Student: The target is a NusB/RsmB/TIM44 domain-containing protein from unclassified Candidatus Gracilibacteria.

Target sequence: MNKSNTNRKKTRRLLFQALFSATFTPFVEEDFLESFFSKDFEYEIDEKYLKEMIKIIFEKEEFFIEMIKKYSPKFDFEKMSILNVLPLYIAFAEIFYLKEEIPLKVSVNESIELAKIFSEISSKKIVNGVLHNIFNDYEELNKQKENYNGNKGYSIFKKS

Starting minibinder: SREERERELREELFRLVEEFERIFARIVESIRENGRITEEEMEQLREVRRRIREVLEELRKVNPDIADEWTEFMRNQFRAIFRLIRRAERR

The two are predicted to dock like this:
């Protein structure tokens, strides 16, 4: 495979932007790929990572919400800014479902970078705090990741 | 100070993005319910876009790297909503 022509960091940034749009318009992968992932970027786009991450995030959102609630109990999740939530979703998907491809510390670091850019300055400490707690509790959470079904029905993403 | 100015601009940008989210959501519902948007919704969209551009111009003066990231982000979001509007108008 020609992985030397892909740019995962750039793909992560574009994924963040596509996911943001999905919170207020129904997600149609072809439309978002055309809008955010043109042919001009095709050899810089990590398509395998992109497709895996989209699938993981939409399928495992309930687990991700529960982790955010667990490690930010002072905050009402439904009132949290999408710009804080999405870096966490991306990190969780990488940490728990792509661990063989991406070192955990890389995922934490890249998510903090996203928060530094797009989160309100005072809010980036929440993202840092949640991610460091996840790092500390990883082994236990990883054992339980497929058991979270309690928040079925709530999603940050717009339904069709 | 430059740090204080950046904080002010990013906080204002954050508030404008929240307004953009509300406008976008309202436009999606108008298209879903009525097959079109209103002139008021279009004007609100243009106004928030203008205000965001103004904040980004000021932000570029104090932190051009962050401003560039936000500019590309917002450009793509506006491209998405205008595409949605054009599709609705062709019906």
């Amino acid at each position: 495979m020609n992985k030397s022509n892909t740019n995962r960091k750039k793909t992560r940034r574009l994924l963040f932007q596509a996911l943001f749009s999905a919170t207020f318009t129904p997600f149609v992968e072809e439309d978002f790929l055309e809008s955010f992932f043109s042919k001009d970027f095709e050899y810089e786009i990590d398509e395998k990572y992109l497709k895996e991450m989209i699938k993981i995030i939409f399928e495992k959102e309930e687990f991700f919400i529960e982790m955010i609630k667990k490690y930010s109990p002072k905050f009402d999740f439904e009132k949290m800014s999408i710009l804080n939530v999405l870096p966490l979703y991306i990190a969780f998907a990488e940490i728990f479902y792509l661990k063989e491809e991406i070192p955990l510390k890389v995922s934490v670091n890249e998510s903090i970078e996203l928060a530094k850019i797009f989160s309100e300055i005072s809010s980036k400490k929440i993202v840092n705090g949640v991610l460091h707690n996840i790092f500390n509790d990883y082994e236990e959470l990883n054992k339980q990741k497929e058991n979270y079904n309690g928040n079925k029905g709530y999603s940050i993403f717009k339904k069709s | 100070s430059r740090e204080e100015r950046e904080r002010e601009l990013r906080e204002e940008l954050f508030r404008l993005v929240e307004e953009f989210e509300r406008i976008f959501a309202r436009i999606v519902e108008s298209i879903r319910e009525n097959g079109r948007i209103t002139e008021e919704e279009m004007e609100q969209l243009r106004e928030v876009r203008r205000r965001i551009r103004e904040v980004l111009e000021e932000l570029r003066k104090v932190n051009p790297d962050i401003a560039d990231e936000w500019t590309e982000f917002m450009r793509n979001q506006f491209r998405a909503i205008f595409r949605l509007i054009r599709r609705a108008e062709r019906r």

Every structure and binding effect here is a computer prediction, not a measurement.

The first mutant combines Arg10→Ala, Glu11→His and Glu69→Met. What do the original residues touch, and how does it fare?

Tutor: Arg10 hydrogen-bonds to the target backbone at Lys116, Ile117 and Ser119. Glu11 sits near the like charge of target Glu120, and Glu69 forms a salt bridge with target Arg13. Predicted affinity decreases sharply. Ala10 and His11 make no lasting contact, while Met69 lies against target Arg13 and Ile117 without pairing charges. The lost polar interactions probably outweigh any relief from repulsion, though no single substitution can be blamed.

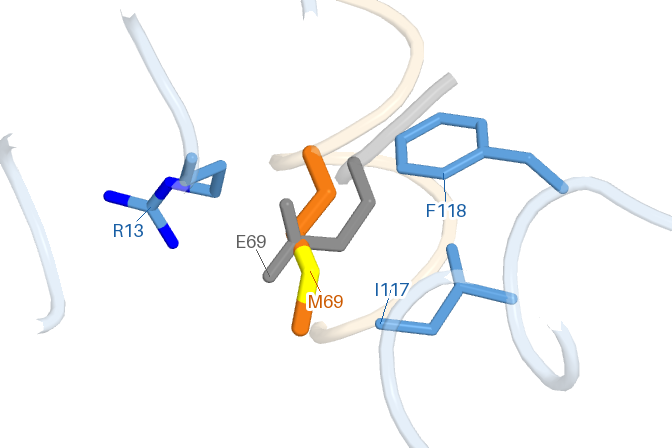
Glu69→Met near target Arg13, Ile117 and Phe118, with the old side chain gray, the new one orange and target residues blue. These views use one predicted model apiece and draw its polar contacts as dashes; the text counts only contacts that most of the models share.

Student: What about Arg87→Leu, in helix 3?

Tutor: Arg87 forms a salt bridge with target Asp31. The substitution is predicted to impair binding. Leu87 does not engage the target, and binder Arg83 loses its hydrogen bond to target Ser35. This acidic spot seems to prefer a positive partner.

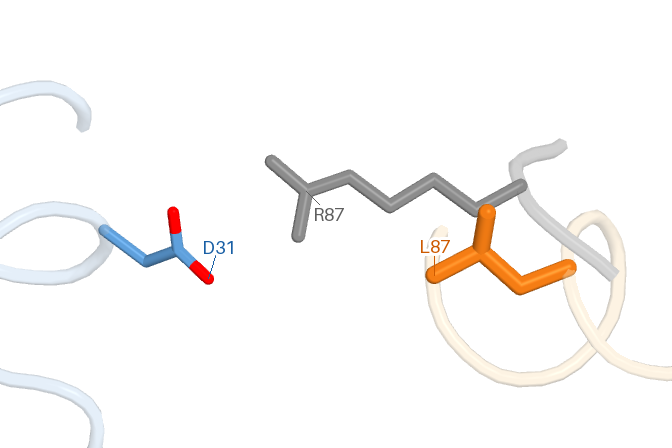
Arg87→Leu beside target Asp31.

Student: And Glu18→Tyr, in helix 1?

Tutor: Glu18 has no consistent partner on the target. Predicted affinity increases, and this mutant replaces the starting design as the current lead. Tyr18 rests against target Phe20 and Phe24, and binder Glu21 gains a hydrogen bond to target Ser21, although binder Phe24 loses its packing. A ring plausibly suits this aromatic patch better than a carboxylate.

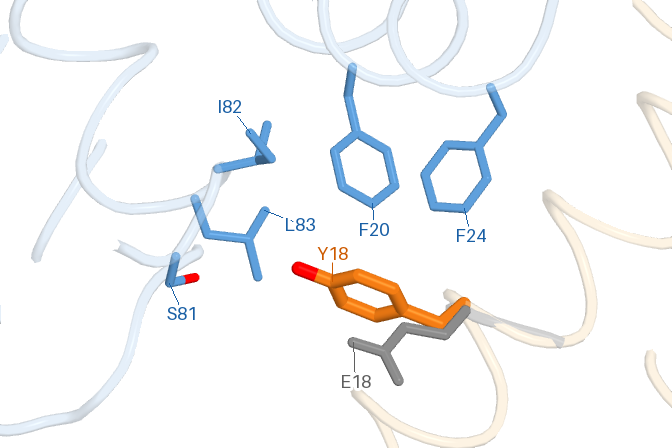
Glu18→Tyr near target Phe20, Phe24, Ser81 and Leu83, with the old binder laid onto the new pose.

Student: What does Ile66→Tyr do?

Tutor: Ile66, in helix 3, leans on target Ile117. Predicted affinity is lower than for the current lead. Tyr66 still meets that residue, but hydrogen bonds from binder Arg10 to target Ser119 and from binder Glu21 to target Ser21 disappear as other contacts form. The larger ring may shift how the binder sits.

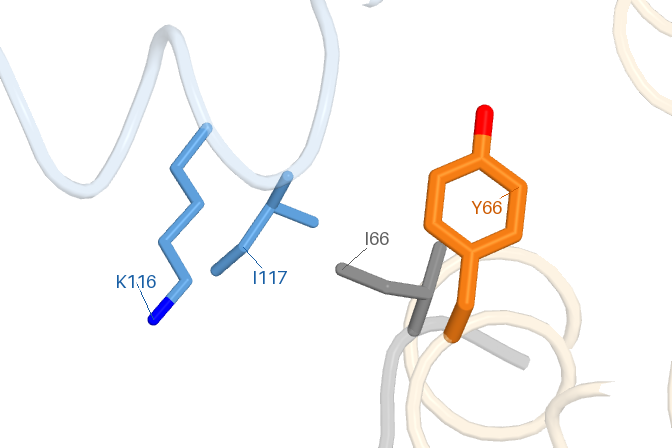
Ile66→Tyr beside target Lys116 and Ile117.

Student: How does Phe73→Leu fare?

Tutor: Phe73, in helix 3, nestles among target Phe16, Gln17 and Phe118. Predicted affinity is far lower. Leu73 reaches target Gln17, Phe20 and Phe118 but not Phe16. Leucine is hydrophobic too, so the site probably depends on the size and flat shape of the ring.

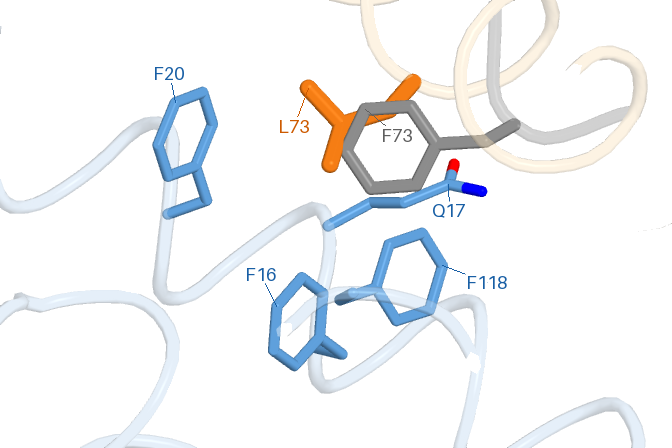
Phe73→Leu among target Phe16, Gln17, Phe20 and Phe118.

Student: What happens with Arg7→Lys?

Tutor: Arg7, early in helix 1, only grazes target Ile121. Predicted affinity is essentially unchanged, so the current lead stays. Lysine keeps both the charge and the glancing contact, which likely explains the tie.

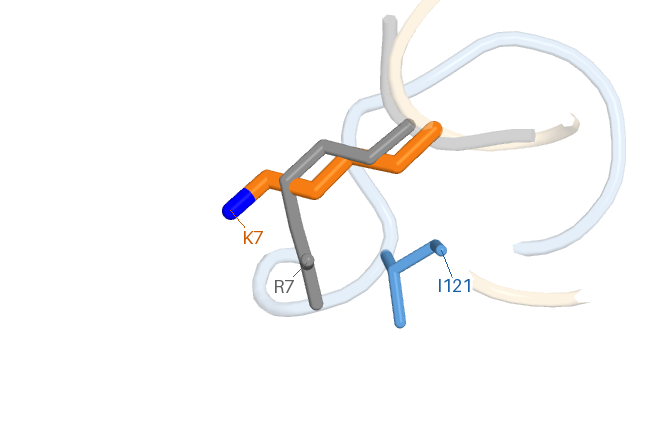
Arg7→Lys beside target Ile121.

Student: And Arg83→Val, in helix 3?

Tutor: In the current lead, Arg83 hydrogen-bonds to the target's Ser38 and Ser35 backbone, and pairs with its Asp40. Predicted affinity holds level, and the substitution is not kept. Val83 lies against target Glu34 and Ser35, and binder Arg79 now meets target Phe41. New packing may offset the lost polar bonds, which are often worth little when water competes for them.

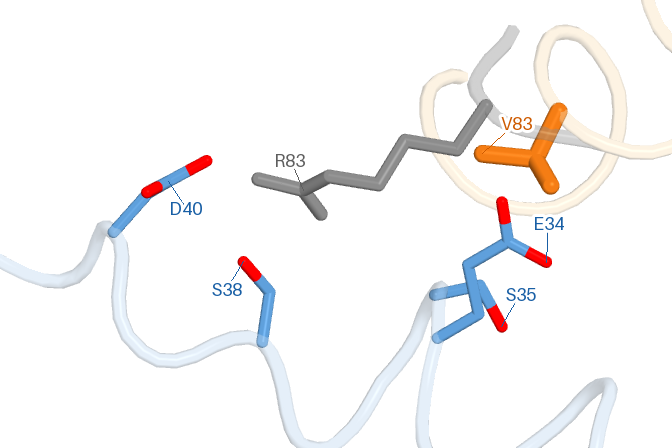
Arg83→Val near target Glu34, Ser35, Ser38 and Asp40.

Student: What about Arg32→Glu, Glu33→Arg and Ile66→Tyr together?

Tutor: Arg32 and Glu33, in helix 1, have no stable target contact in the current lead, while Ile66 touches target Ile117. The combination is predicted to improve binding, and all three substitutions join Tyr18 in the current lead. Glu32 forms a salt bridge with target Lys158, Arg33 stays unengaged, and Tyr66 adds a hydrogen bond to the backbone of target Ile117. Binder Tyr18 also trades target Phe20 for a hydrogen bond to target Glu120. Since Tyr66 alone lowers predicted affinity, the new charge pair is a plausible cause, but no mutant isolates it.

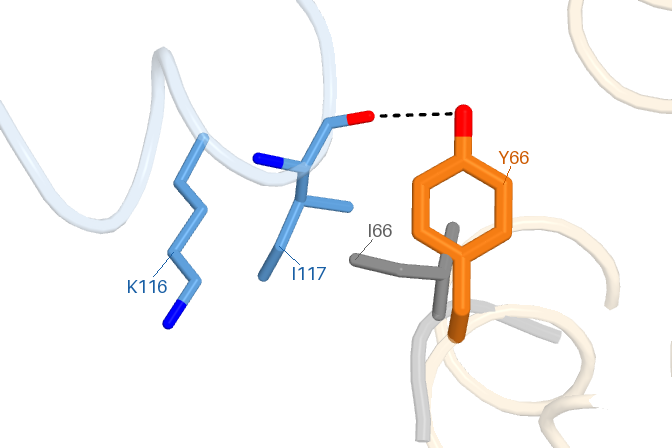
Ile66→Tyr in the combined mutant, beside target Lys116 and Ile117.

Student: What does Phe73→Tyr do?

Tutor: Phe73 now contacts target Phe16, Gln17, Phe20 and Phe118. Predicted affinity decreases steeply. Tyr73 makes a backbone hydrogen bond with target Gln17 but loses target Phe20, and binder Tyr18 lets go of target Glu120. The added hydroxyl probably fits poorly in this largely nonpolar site. Together with the leucine result, that suggests a close fit to phenylalanine.

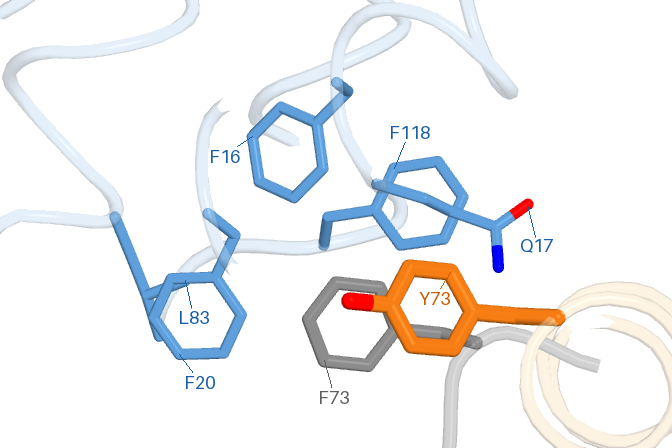
Phe73→Tyr among target Phe16, Gln17, Phe20, Leu83 and Phe118.

Student: How about Ala80→Phe?

Tutor: Ala80, in helix 3, touches target Phe36. Predicted affinity is higher, so Phe80 enters the current lead. Its ring keeps that contact and extends to target Ser21, Thr25, Phe32 and Ser35, while binder Gln77 gains a hydrogen bond to target Ser21. It appears to fill space that a methyl group leaves empty.

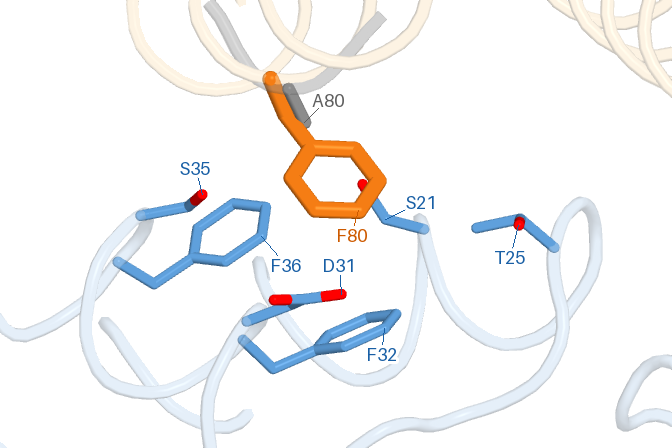
Ala80→Phe among target Ser21, Thr25, Phe32, Ser35 and Phe36.

Student: And Trp70→Met with Phe73→Gln and Arg87→Lys?

Tutor: Trp70 hydrogen-bonds to the backbone of target Ile117 and rests on target Phe118. Phe73 occupies its aromatic site, and Arg87 pairs with target Asp31. These helix 3 substitutions are predicted to impair binding severely. The mutant cannot be placed reliably on the target, so its contacts are unknown. Removing both rings may dismantle the hydrophobic center of the interface, but the effects cannot be separated.

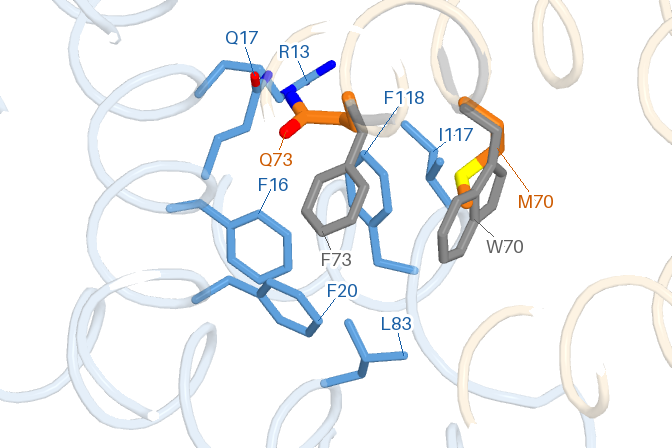
Phe73→Gln and Trp70→Met near target Phe16, Phe20, Ile117 and Phe118, with the mutant laid onto the earlier design's pose.

Student: What happens with Arg10→Gln?

Tutor: Here Arg10 hydrogen-bonds to the backbone of target Lys116 and lies along target Ile121. Predicted affinity barely moves, and the current lead stands. Gln10 loses the hydrogen bond and merely brushes target Ile121. The arginine thus looks dispensable in this design, a caution against blaming the first mutant's result on position 10 alone.

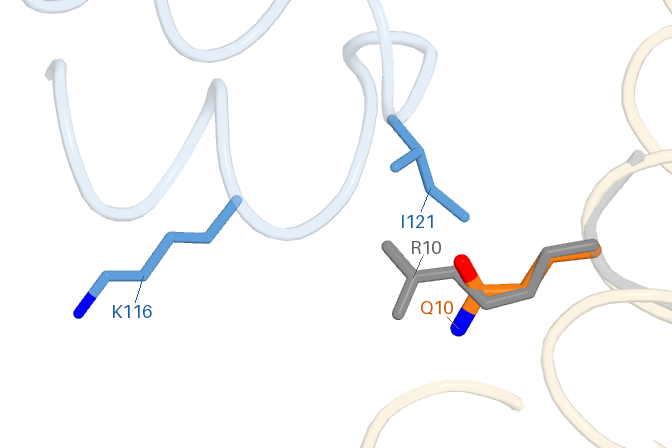
Arg10→Gln near target Lys116 and Ile121.

Student: And Lys61→Glu?

Tutor: Lys61, in helix 2, has no persistent target contact. Predicted affinity stays about the same, and the substitution is left behind. Glu61 finds no partner either, so the reversed charge is presumably too distant to matter.

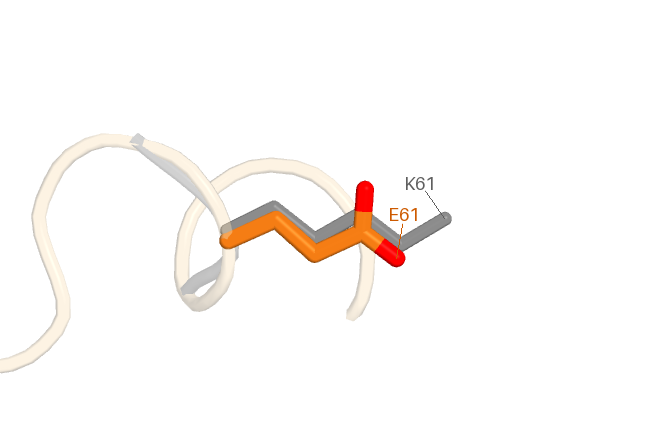
Lys61→Glu, with no target residue close enough to be drawn.

Student: How do Val28→Pro, Glu69→Tyr and Trp70→Val fare?

Tutor: Val28, in helix 1, touches target Thr25. Glu69 pairs with target Arg13, and Trp70 engages target Ile117 and Phe118. Predicted affinity is much lower. Pro28 only skims the target, Tyr69 keeps the packing without the salt bridge, and Val70 touches target Phe118 but loses the backbone hydrogen bond. Proline also tends to distort helices, so any of the three could contribute.

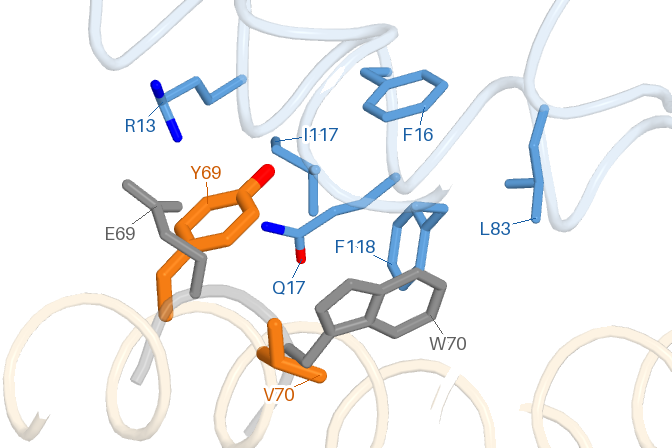
Glu69→Tyr and Trp70→Val near target Arg13, Ile117 and Phe118.

Student: What about Arg49→Glu, Glu57→Arg and Arg91→Gln?

Tutor: The first two sit in helix 2 and the third ends the binder chain, all without a regular target partner. There is no appreciable change in predicted affinity, and none is kept. The replacements also stay clear of the target, which is probably why their charges matter little.

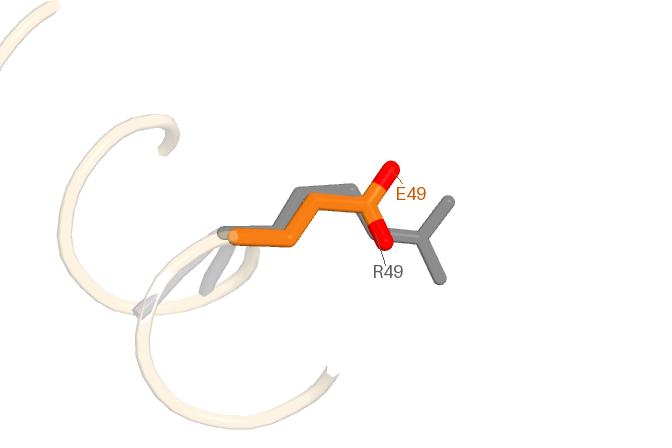
Arg49→Glu, with no target residue near enough to be shown.

Student: And Arg60→Ala, Arg79→Asn and Arg90→Ala?

Tutor: Of these, only Arg79 in helix 3 holds on to the target, through a hydrogen bond to its Ser35 backbone. Predicted affinity is similar, so the current lead remains. None of the new residues engages the target, and binder Arg83 also loses its hydrogen bond to target Ser35. Those bonds appear to add little.

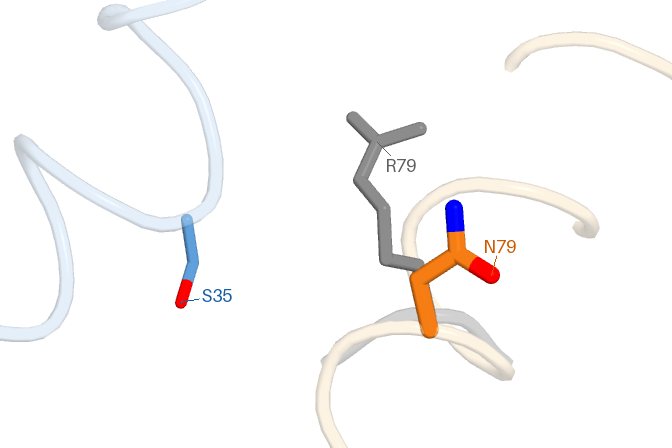
Arg79→Asn beside target Ser35.

Student: What do Phe14→His, Phe80→Val and Phe82→Trp do?

Tutor: Phe14, in helix 1, lies against target Leu83, Phe118, Ser119 and Glu120. Phe80 fills the space by target Phe32 and Phe36, while binder Phe82 is unengaged. Predicted affinity is roughly unchanged, and the mutant is not adopted. His14 hydrogen-bonds to the backbone of target Phe118, Val80 keeps target Ser21 and Phe36, and Trp82 stays off the interface. Valine may be large enough at position 80, or the other substitutions may make up for a loss there.

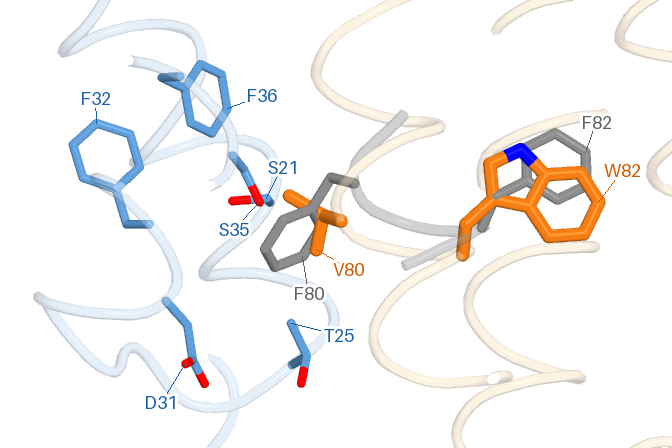
Phe80→Val and Phe82→Trp, shown with target Ser21, Thr25, Phe32, Ser35 and Phe36.

Student: Which design comes out best overall?

Tutor: The one carrying Glu18→Tyr, Arg32→Glu, Glu33→Arg, Ile66→Tyr and Ala80→Phe. Its predicted affinity is far higher than the starting design's, and its interface is modelled with confidence.

Final sequence: SREERERELREELFRLVYEFERIFARIVESIERNGRITEEEMEQLREVRRRIREVLEELRKVNPDYADEWTEFMRNQFRFIFRLIRRAERR

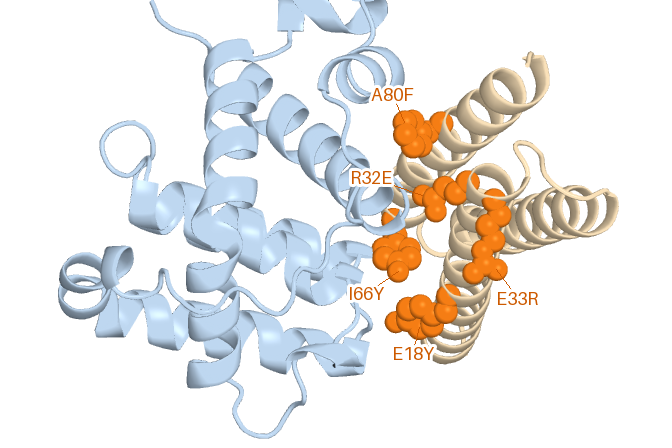
The whole final complex, with the target pale blue, the binder pale orange and the side chains that differ from the start as orange spheres.

Student: So what does this target want from a binder?

Tutor: The predictions favor aromatic side chains on helices 1 and 3, set against the target's phenylalanine-rich surface. Binder Phe73 is the clearest case, with both leucine and tyrosine strongly disfavored. Tyrosine is preferred to glutamate at binder position 18, and phenylalanine to alanine at 80, where valine may also serve. Binder Trp70 probably matters too, though it is only replaced alongside other residues.

Around that center, the predictions favor complementary charges: binder Arg87 opposite target Asp31 and, on the weaker evidence of combined substitutions, binder Glu69 opposite target Arg13 and binder Glu32 opposite target Lys158. Binder Tyr66 is favored only in company with the substitutions at 32 and 33.

Avoid reshaping the ring at position 73, neutralizing those charge pairs and, probably, putting proline inside helix 1. Expect little predicted gain from changing charges on helix 2, or from the hydrogen bonds that binder Arg79 and Arg83 make to target Ser35.